# An antibody Fv against a Vibrio Kdo kinase

The target was 3-deoxy-D-manno-octulosonic acid (Kdo) kinase from Vibrio, possibly a single domain of it. Its binding site combined a helix, a strand and neighbouring loops. All structures were modelled, and every verdict on binding was a prediction drawn from the modelled interface, not a measurement.

Target sequence: LSERIPNARDLVTILQEQSLSVEMYQKIGQEIAKMHQVGVNHTDLNIHNILIDDKDKVWIIDFDKCRFETSGDWKHQNLNRLLRSFNKERLKRQIIWQESDFEHFQDGYASQS

Starting Fv: VH: QVQLVQSGAEVKKPGSSVKVSCKASGGTDNKYILSWVRQAPGQGLEWMGWIIPVLGTANYAQKFQGRVIITADESSNTAYMELNSLKSEDTAVYYCAKHSTTEASGGGDYLDLILDIWGQGTMVTVSS VL: DIVLTQTPLSLPVSLGDQASISCRSSQSVLDSDGINQLHWYLQKPGQSPKLLIYKASSRASGVPDRFSGSGSGTDFTLKISRVEAEDLGVYFCSQNLRGYRITFGAGTKLELK

Predicted complex (target, then binder):
């Protein structure tokens, strides 16, 4: 199946044009928490694998290397990889991102956990 | 207990598509993984893909990539498997099956990729 | 993909016999937590498959103790100590080590001589 989602834009492209609202960061956190609650370890969670569609739904993509886990530090490792990818793209592609924005993501993640 | 009830048998012509439904009932939440598995007459079991209904995200066996679409409607607790460009070799019983959840210490469901709850199966016959 | 090879493909028995079915995997199914992700299903005529043994040796709920599973890594065995009429059908092994690429053995038909 194609991973193209109609009317969805990748997060890097969005953040090159504008910042995200607090609410949108919270939605991203919530979606990742849902993924973690069902035991899905993405293994390659990064900013390029997050899309937002025209109804503000958050999509996580590229599960080709995922694992199903019951224990271990993989949730924290997913989140750290994601944070690193935001910081990398700030430098590489000048996305509109501050590390303080990650707090809103963490709030959304915690609210769903 | 969770029960999976599938839509009825279908007879299809080559080149057409089929969409099989699988409704989950009996105390389930949306925090599970659902697989589709098929069995051609007199043959073994073949996994087609899975979906995480709470996310809407599906992943497919490579053999079916590009021909199968697995979706979920969270409001009705129903998942769907659509197989396109049907051929006579697609004649099979199609099952949905839920991946087992074991008790997790510290909260949340423990995901175990064991297919412990199976639907009754849907016979799809592709003939000219 | 991990290939599972079952032997024999057909196993004729008399009621009361001991039966033994082998499943070999093309690579180890021992996960990072030390758990063998190898499972056995029984499909009786006209029925959906039913879980029999999970994680190599654990019996599913309601499965009689005449069924036992053993093995680790690449070699696994299902044994029935005294075959009864309700045990007839096709036995499949399955692995889920990589999460998204579930595979099944070809099946072993347990049938009366």

Numbering runs sequentially along each chain. Binder residues are marked heavy-chain or light-chain, and unmarked residues are the target's.

At the start, heavy-chain CDR-H2 lay against Glu31, Lys34 and Met35 in the helix and hydrogen-bonded to the backbones of Ile60 and Phe63. Several hydrophobic heavy-chain residues gathered around Phe68, in the loop running from Phe63 to Thr70. Each trial mutated the running best, initially this design.

## Trial 1

Heavy-chain I33R+V54L+L113F — predicted call: far worse. Heavy-chain Ile33 and Leu113 had both touched Phe68, and heavy-chain Val54 had touched Lys34, but the variant could not be placed reliably. Added charge and bulk around Phe68 may have been responsible, although no mutation was isolated.

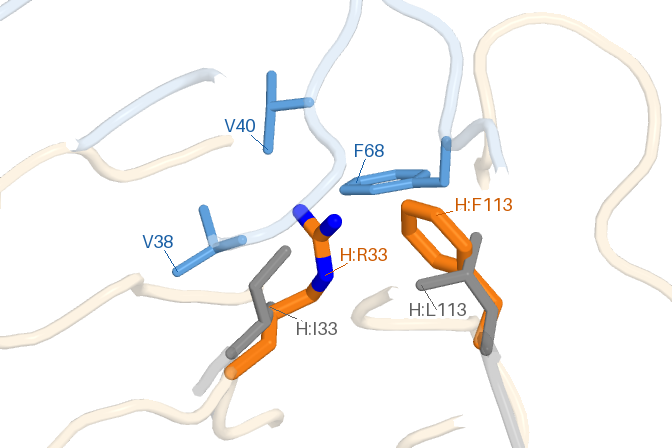
Heavy-chain I33R and L113F are overlaid on the earlier pose near Val38, Val40 and Phe68, with old side chains gray, new ones orange and target residues blue. Each close-up shows one of several predicted models, with close polar atoms joined by dashes; only those that persist from model to model count as bonds in the text.

## Trial 2

Heavy-chain A104G left the predicted hold on the target looser than that of the running best. The alanine had made no steady contact, so lost packing could not explain the variant's uncertain pose. Glycine may have made CDR-H3 too flexible.

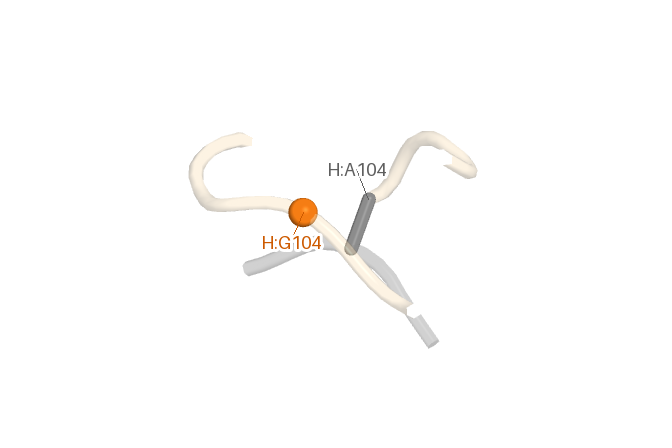
Heavy-chain A104G is overlaid on the earlier pose, with no target residue close enough to draw.

## Trial 3

Note on heavy-chain T101R+Y110R: predicted binding went up, giving a new running best. Heavy-chain Arg101 grazed Gln37, where threonine had made no steady contact. Heavy-chain Arg110 kept the tyrosine's contact with Thr70 and added Glu69, whose negative charge plausibly suited it. Heavy-chain Lys31 also gained Gln37, while heavy-chain Ile33 and Ile52 gained Val38. The two arginines shared the credit.

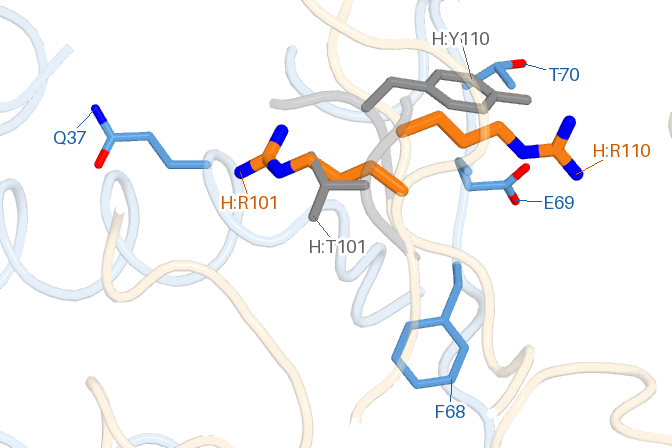
Heavy-chain T101R and Y110R are shown with Gln37, Phe68, Glu69 and Thr70.

## Trial 4

The heavy-chain D109T variant was predicted to bind about as well as the running best, and was not kept. Unlike the aspartate, the threonine reached the target, hydrogen-bonding through its backbone to Thr70. Heavy-chain Arg101 also bonded to the Val38 backbone, yet these additions brought no evident benefit.

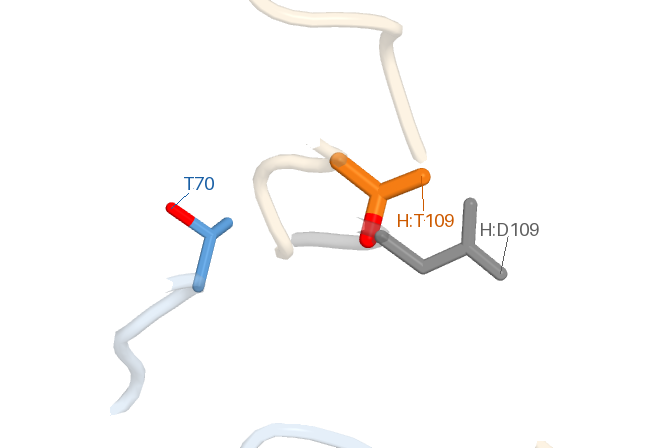
Heavy-chain D109T is shown beside Thr70.

## Trial 5

For the heavy-chain R110E variant, the modelled interface bound far worse. The arginine's contacts with Glu69 and Thr70 disappeared, as did the helix contacts gained in trial 3. Repulsion between the new glutamate and Glu69 was a likely cause.

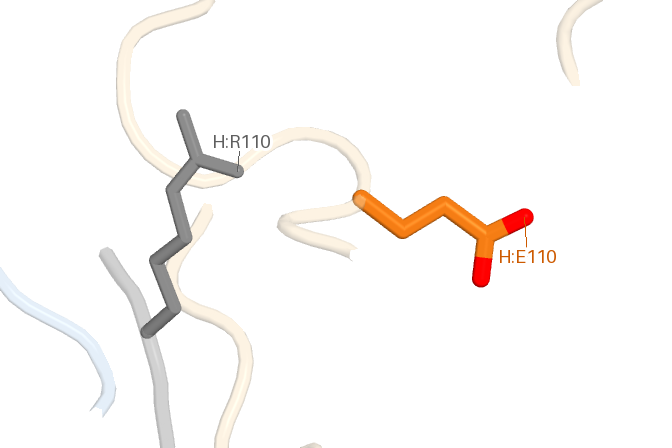
Heavy-chain R110E is shown with the old binder overlaid on the new pose and no target residue in range.

## Trial 6

According to the prediction, heavy-chain V54I+D109T with light-chain Q37A made the binder better at holding the target, and this became the running best. Heavy-chain Ile54 met Lys34 as valine had, heavy-chain Thr109 brushed Phe68, Glu69 and Thr70, and light-chain position 37 stayed out of contact.

The notable gain lay elsewhere: light-chain Tyr100 settled against Cys66 and Arg67 and hydrogen-bonded to the Phe68 backbone. This may have outweighed lost heavy-chain contacts with Val38, Cys66 and Glu69. D109T alone had been neutral, so it probably needed one or both partners, if it contributed at all.

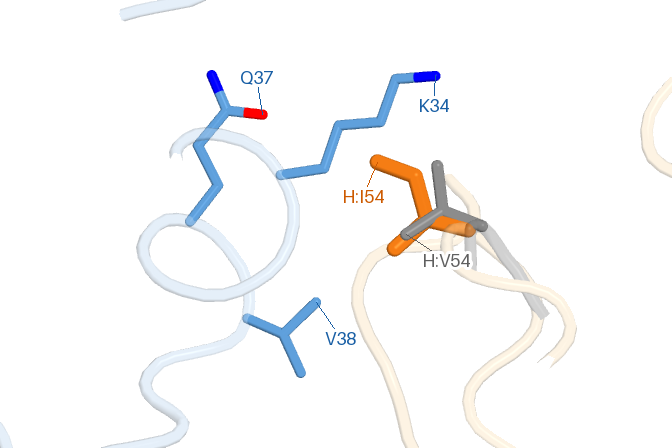
Heavy-chain V54I is shown with Lys34, Gln37 and Val38.

## Trial 7

Light-chain Y100S — predicted call: no difference, so the tyrosine stayed. Serine gave up the contacts with Cys66, Arg67 and Phe68 but hydrogen-bonded to the Phe63 backbone. In this background, a small hydroxyl side chain apparently compensated for the missing ring.

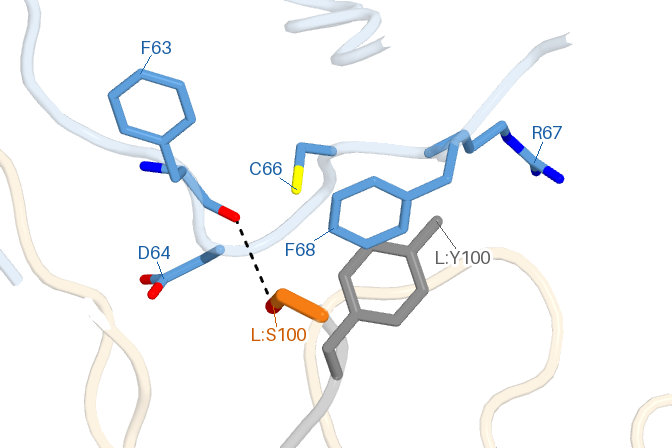
Light-chain Y100S is shown with Phe63, Asp64, Cys66, Arg67 and Phe68.

## Trial 8

Heavy-chain N59D with light-chain Y100Q loosened the predicted hold. Heavy-chain Asn59 had lightly touched Ser2 and Asp64, whereas aspartate put a like charge beside Asp64. The glutamine replaced none of the tyrosine's contacts, though light-chain Arg98 came against Arg67. Either repulsion or lost packing could have accounted for the decline.

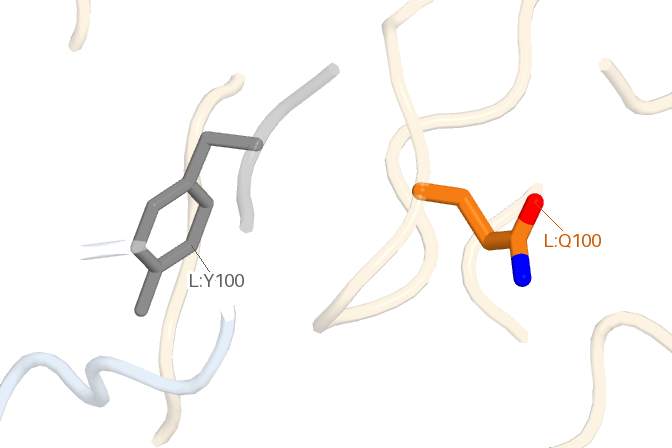
Light-chain Y100Q is shown with the old binder overlaid on the new pose and no target residue in range.

## Trial 9

Note on heavy-chain G106P: expected binding rose, and the variant became the running best. Neither glycine nor proline made steady contact, but heavy-chain Thr109 gained a hydrogen bond to Glu69, light-chain Asp33 a salt bridge with Arg67, and light-chain Gly99 a backbone bond with Asp64. Proline restricts the backbone and may have held CDR-H3 in a favourable shape.

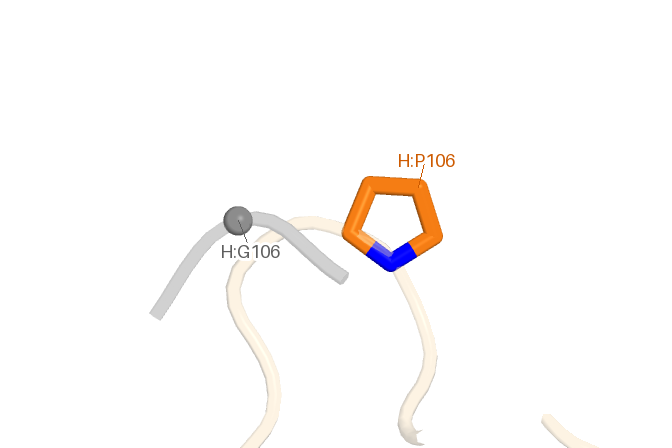
Heavy-chain G106P is shown with no target residue close enough to draw.

## Trial 10

The variant with heavy-chain T109D+L111F and light-chain R101G was predicted to bind less well. Heavy-chain Thr109 had hydrogen-bonded to Glu69 and Thr70, which aspartate only skimmed. Heavy-chain Leu111 had lain along Phe68, Glu69 and Thr70, pairing backbones with Phe68, but phenylalanine made no steady contact. The light-chain glycine removed a faint contact with Asp64. New heavy-chain packing against Val38, Val40 and Cys66 apparently could not offset the weakened grip on the loop.

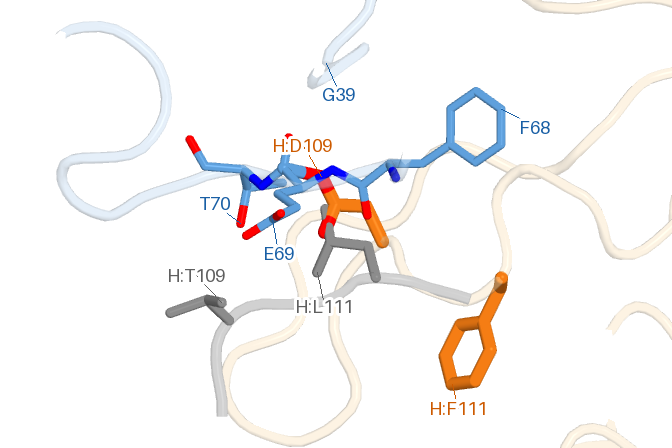
Heavy-chain T109D and L111F are shown near Gly39, Phe68, Glu69 and Thr70, with the old binder overlaid on the new pose.

## Trial 11

With heavy-chain E103R+D112Y and light-chain Y100N, the modelled interface bound worse. Neither heavy-chain position made steady contact before or after. The asparagine exchanged the tyrosine's contacts with Cys66, Arg67 and Phe68 for hydrogen bonds to the Phe63 and Asp64 backbones. Heavy-chain Arg101 also lost Val38 and Phe68, so the damage seemed to reach beyond the mutated sites.

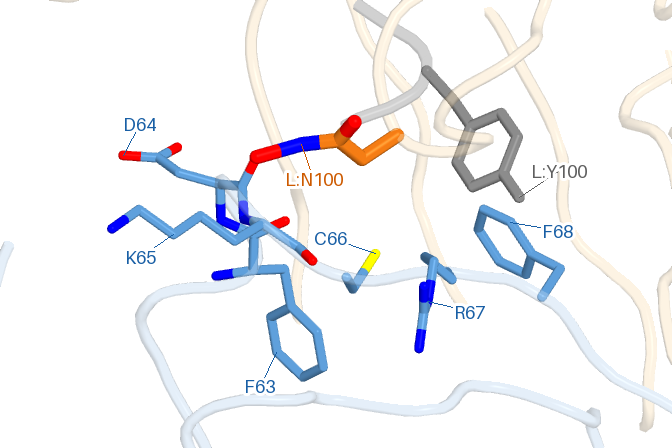
Light-chain Y100N is shown with the loop from Phe63 to Phe68.

## Trial 12

According to the prediction, light-chain Y100N alone made the binder far worse at holding the target. Asparagine turned to Asp64 and bonded to its backbone, and the pose shifted. Heavy-chain Gln65 lost its bond to Ser2, heavy-chain Arg101 its packing with Phe68, and heavy-chain Thr109 its bond to Glu69.

The tyrosine probably helped to set the pose. Serine's earlier tolerance showed that a ring was not always required, so the difference may have lain in the substitute or in the proline-containing background.

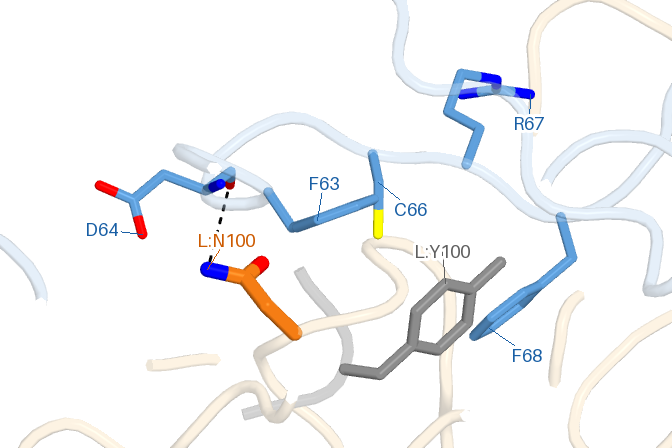
Light-chain Y100N is shown with Phe63, Asp64, Cys66, Arg67 and Phe68.

## Trial 13

Light-chain R98D+Y100N — predicted call: worse. The arginine had grazed Asp64, while the aspartate grazed Cys66. Asparagine bonded to the Phe63 backbone in place of the tyrosine's contacts, and light-chain Ser32 lost its bond to Arg67. The decline was milder than with Y100N alone, perhaps because heavy-chain Arg101 found new contacts with Gln37 and Val38.

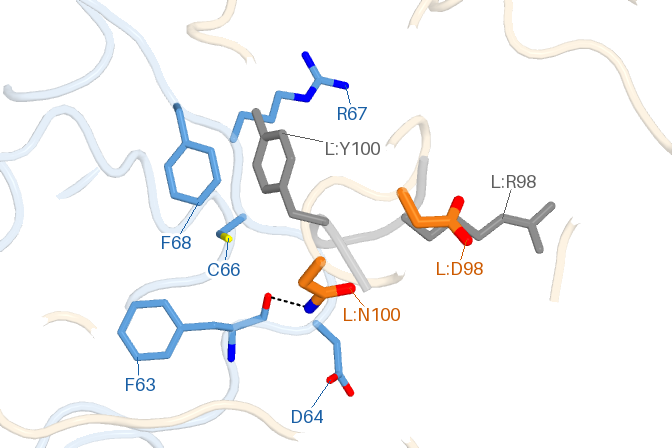
Light-chain R98D and Y100N are shown with Phe63, Asp64, Cys66, Arg67 and Phe68.

## Trial 14

Heavy-chain R101F+T109N+L113R left the predicted hold far looser, with no dependable pose. Heavy-chain Arg101 had linked the Val38 backbone to Phe68, heavy-chain Thr109 had bonded to Glu69 and Thr70, and heavy-chain Leu113 had rested against Phe68. A phenylalanine side chain cannot donate arginine's hydrogen bond, and arginine is a poor stand-in for leucine, but the individual effects remained unresolved.

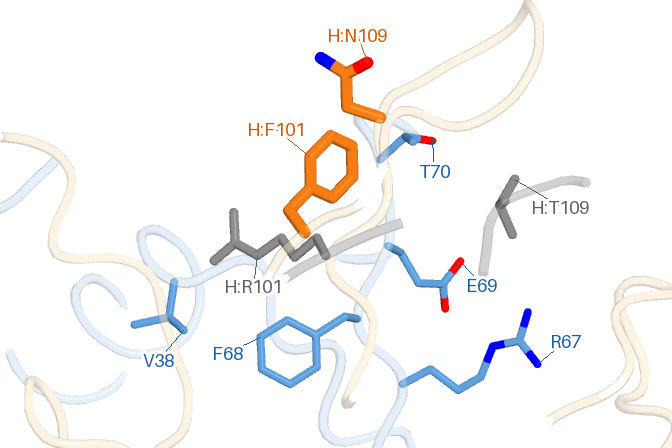
Heavy-chain R101F and T109N are overlaid on the earlier pose near Val38, Arg67, Phe68, Glu69 and Thr70.

## Trial 15

Note on heavy-chain T109G with light-chain D33E+Y100S: computed binding went down. Glycine lost the threonine's hydrogen bonds and only brushed Thr70. Light-chain Asp33 had paired with Arg67, whereas the longer glutamate bonded to Ser71 and sat near the like charge of Glu69. Serine moved to Asp64, and the pose shifted. Several attachments to the loop changed together, so none could be blamed alone.

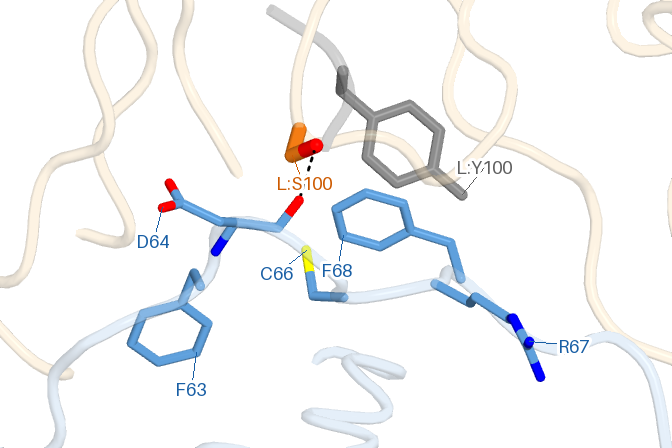
Light-chain Y100S is shown with Phe63, Asp64, Cys66, Arg67 and Phe68.

## Trial 16

The variant with heavy-chain I54F+T109L and light-chain Y100M was predicted to bind more weakly. Phenylalanine added Gln37 and Val38 to the Lys34 contact. Leucine kept a backbone bond to Thr70 but lost the bond to Glu69, and methionine preserved the tyrosine's packing without its bond to Phe68. Heavy-chain hydrogen bonds to Ser2, Val38 and Ile60 also vanished. Extra hydrophobic contact apparently did not repay these polar losses.

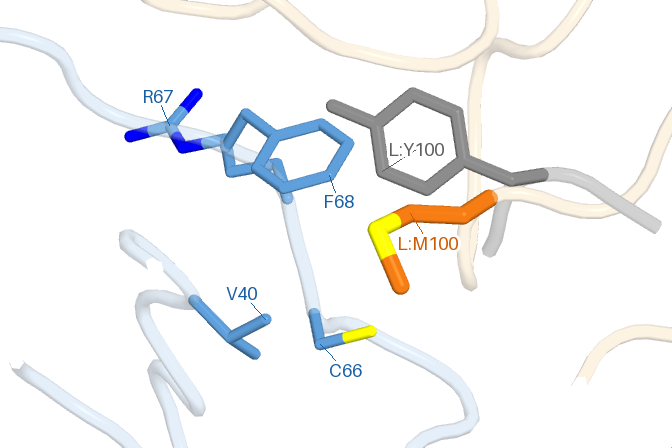
Light-chain Y100M is shown with Val40, Cys66, Arg67 and Phe68.

## The resulting design and its site

The overall best came from trial 9 and carried heavy-chain V54I+T101R+G106P+D109T+Y110R with light-chain Q37A. It was predicted to bind far better than the starting design, through a confidently modelled interface.

Final Fv: VH: QVQLVQSGAEVKKPGSSVKVSCKASGGTDNKYILSWVRQAPGQGLEWMGWIIPILGTANYAQKFQGRVIITADESSNTAYMELNSLKSEDTAVYYCAKHSRTEASPGGTRLDLILDIWGQGTMVTVSS VL: DIVLTQTPLSLPVSLGDQASISCRSSQSVLDSDGINALHWYLQKPGQSPKLLIYKASSRASGVPDRFSGSGSGTDFTLKISRVEAEDLGVYFCSQNLRGYRITFGAGTKLELK

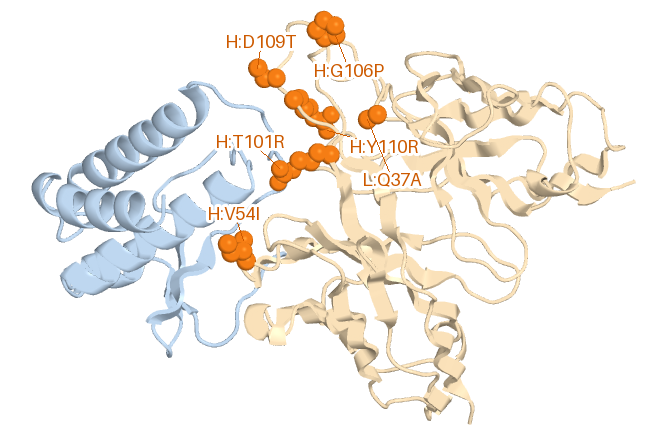
The whole final complex is shown with the target pale blue, the binder pale orange and the side chains changed from the start as orange spheres.

The predictions favoured a binder that gripped both the helix and the Phe63–Thr70 loop. Aliphatic side chains at heavy-chain positions 52, 54 and 55 covered the helix, while heavy-chain Trp50 and Thr57 met Phe63. Phe68 was surrounded by heavy-chain Ile33, Leu111 and Leu113, together with heavy-chain Arg101, which also bonded to Val38.

Along the loop, the predictions favoured a hydrogen-bonding threonine at heavy-chain 109, aspartate at light-chain 33 opposite Arg67, and tyrosine at light-chain 100 for both packing and a hydrogen bond. Proline at heavy-chain 106 helped without touching the target. Arginine suited heavy-chain 110, although it ended near the like charge of Arg67.

The clearest things to avoid were glutamate at heavy-chain 110, asparagine at light-chain 100 and glycine at heavy-chain 104. On the weaker evidence of combined mutations, the predictions also disfavoured acids facing Asp64 or Glu69, bulkier replacements for the aliphatic residues around Phe68, and trading hydrogen bonds for hydrophobic surface.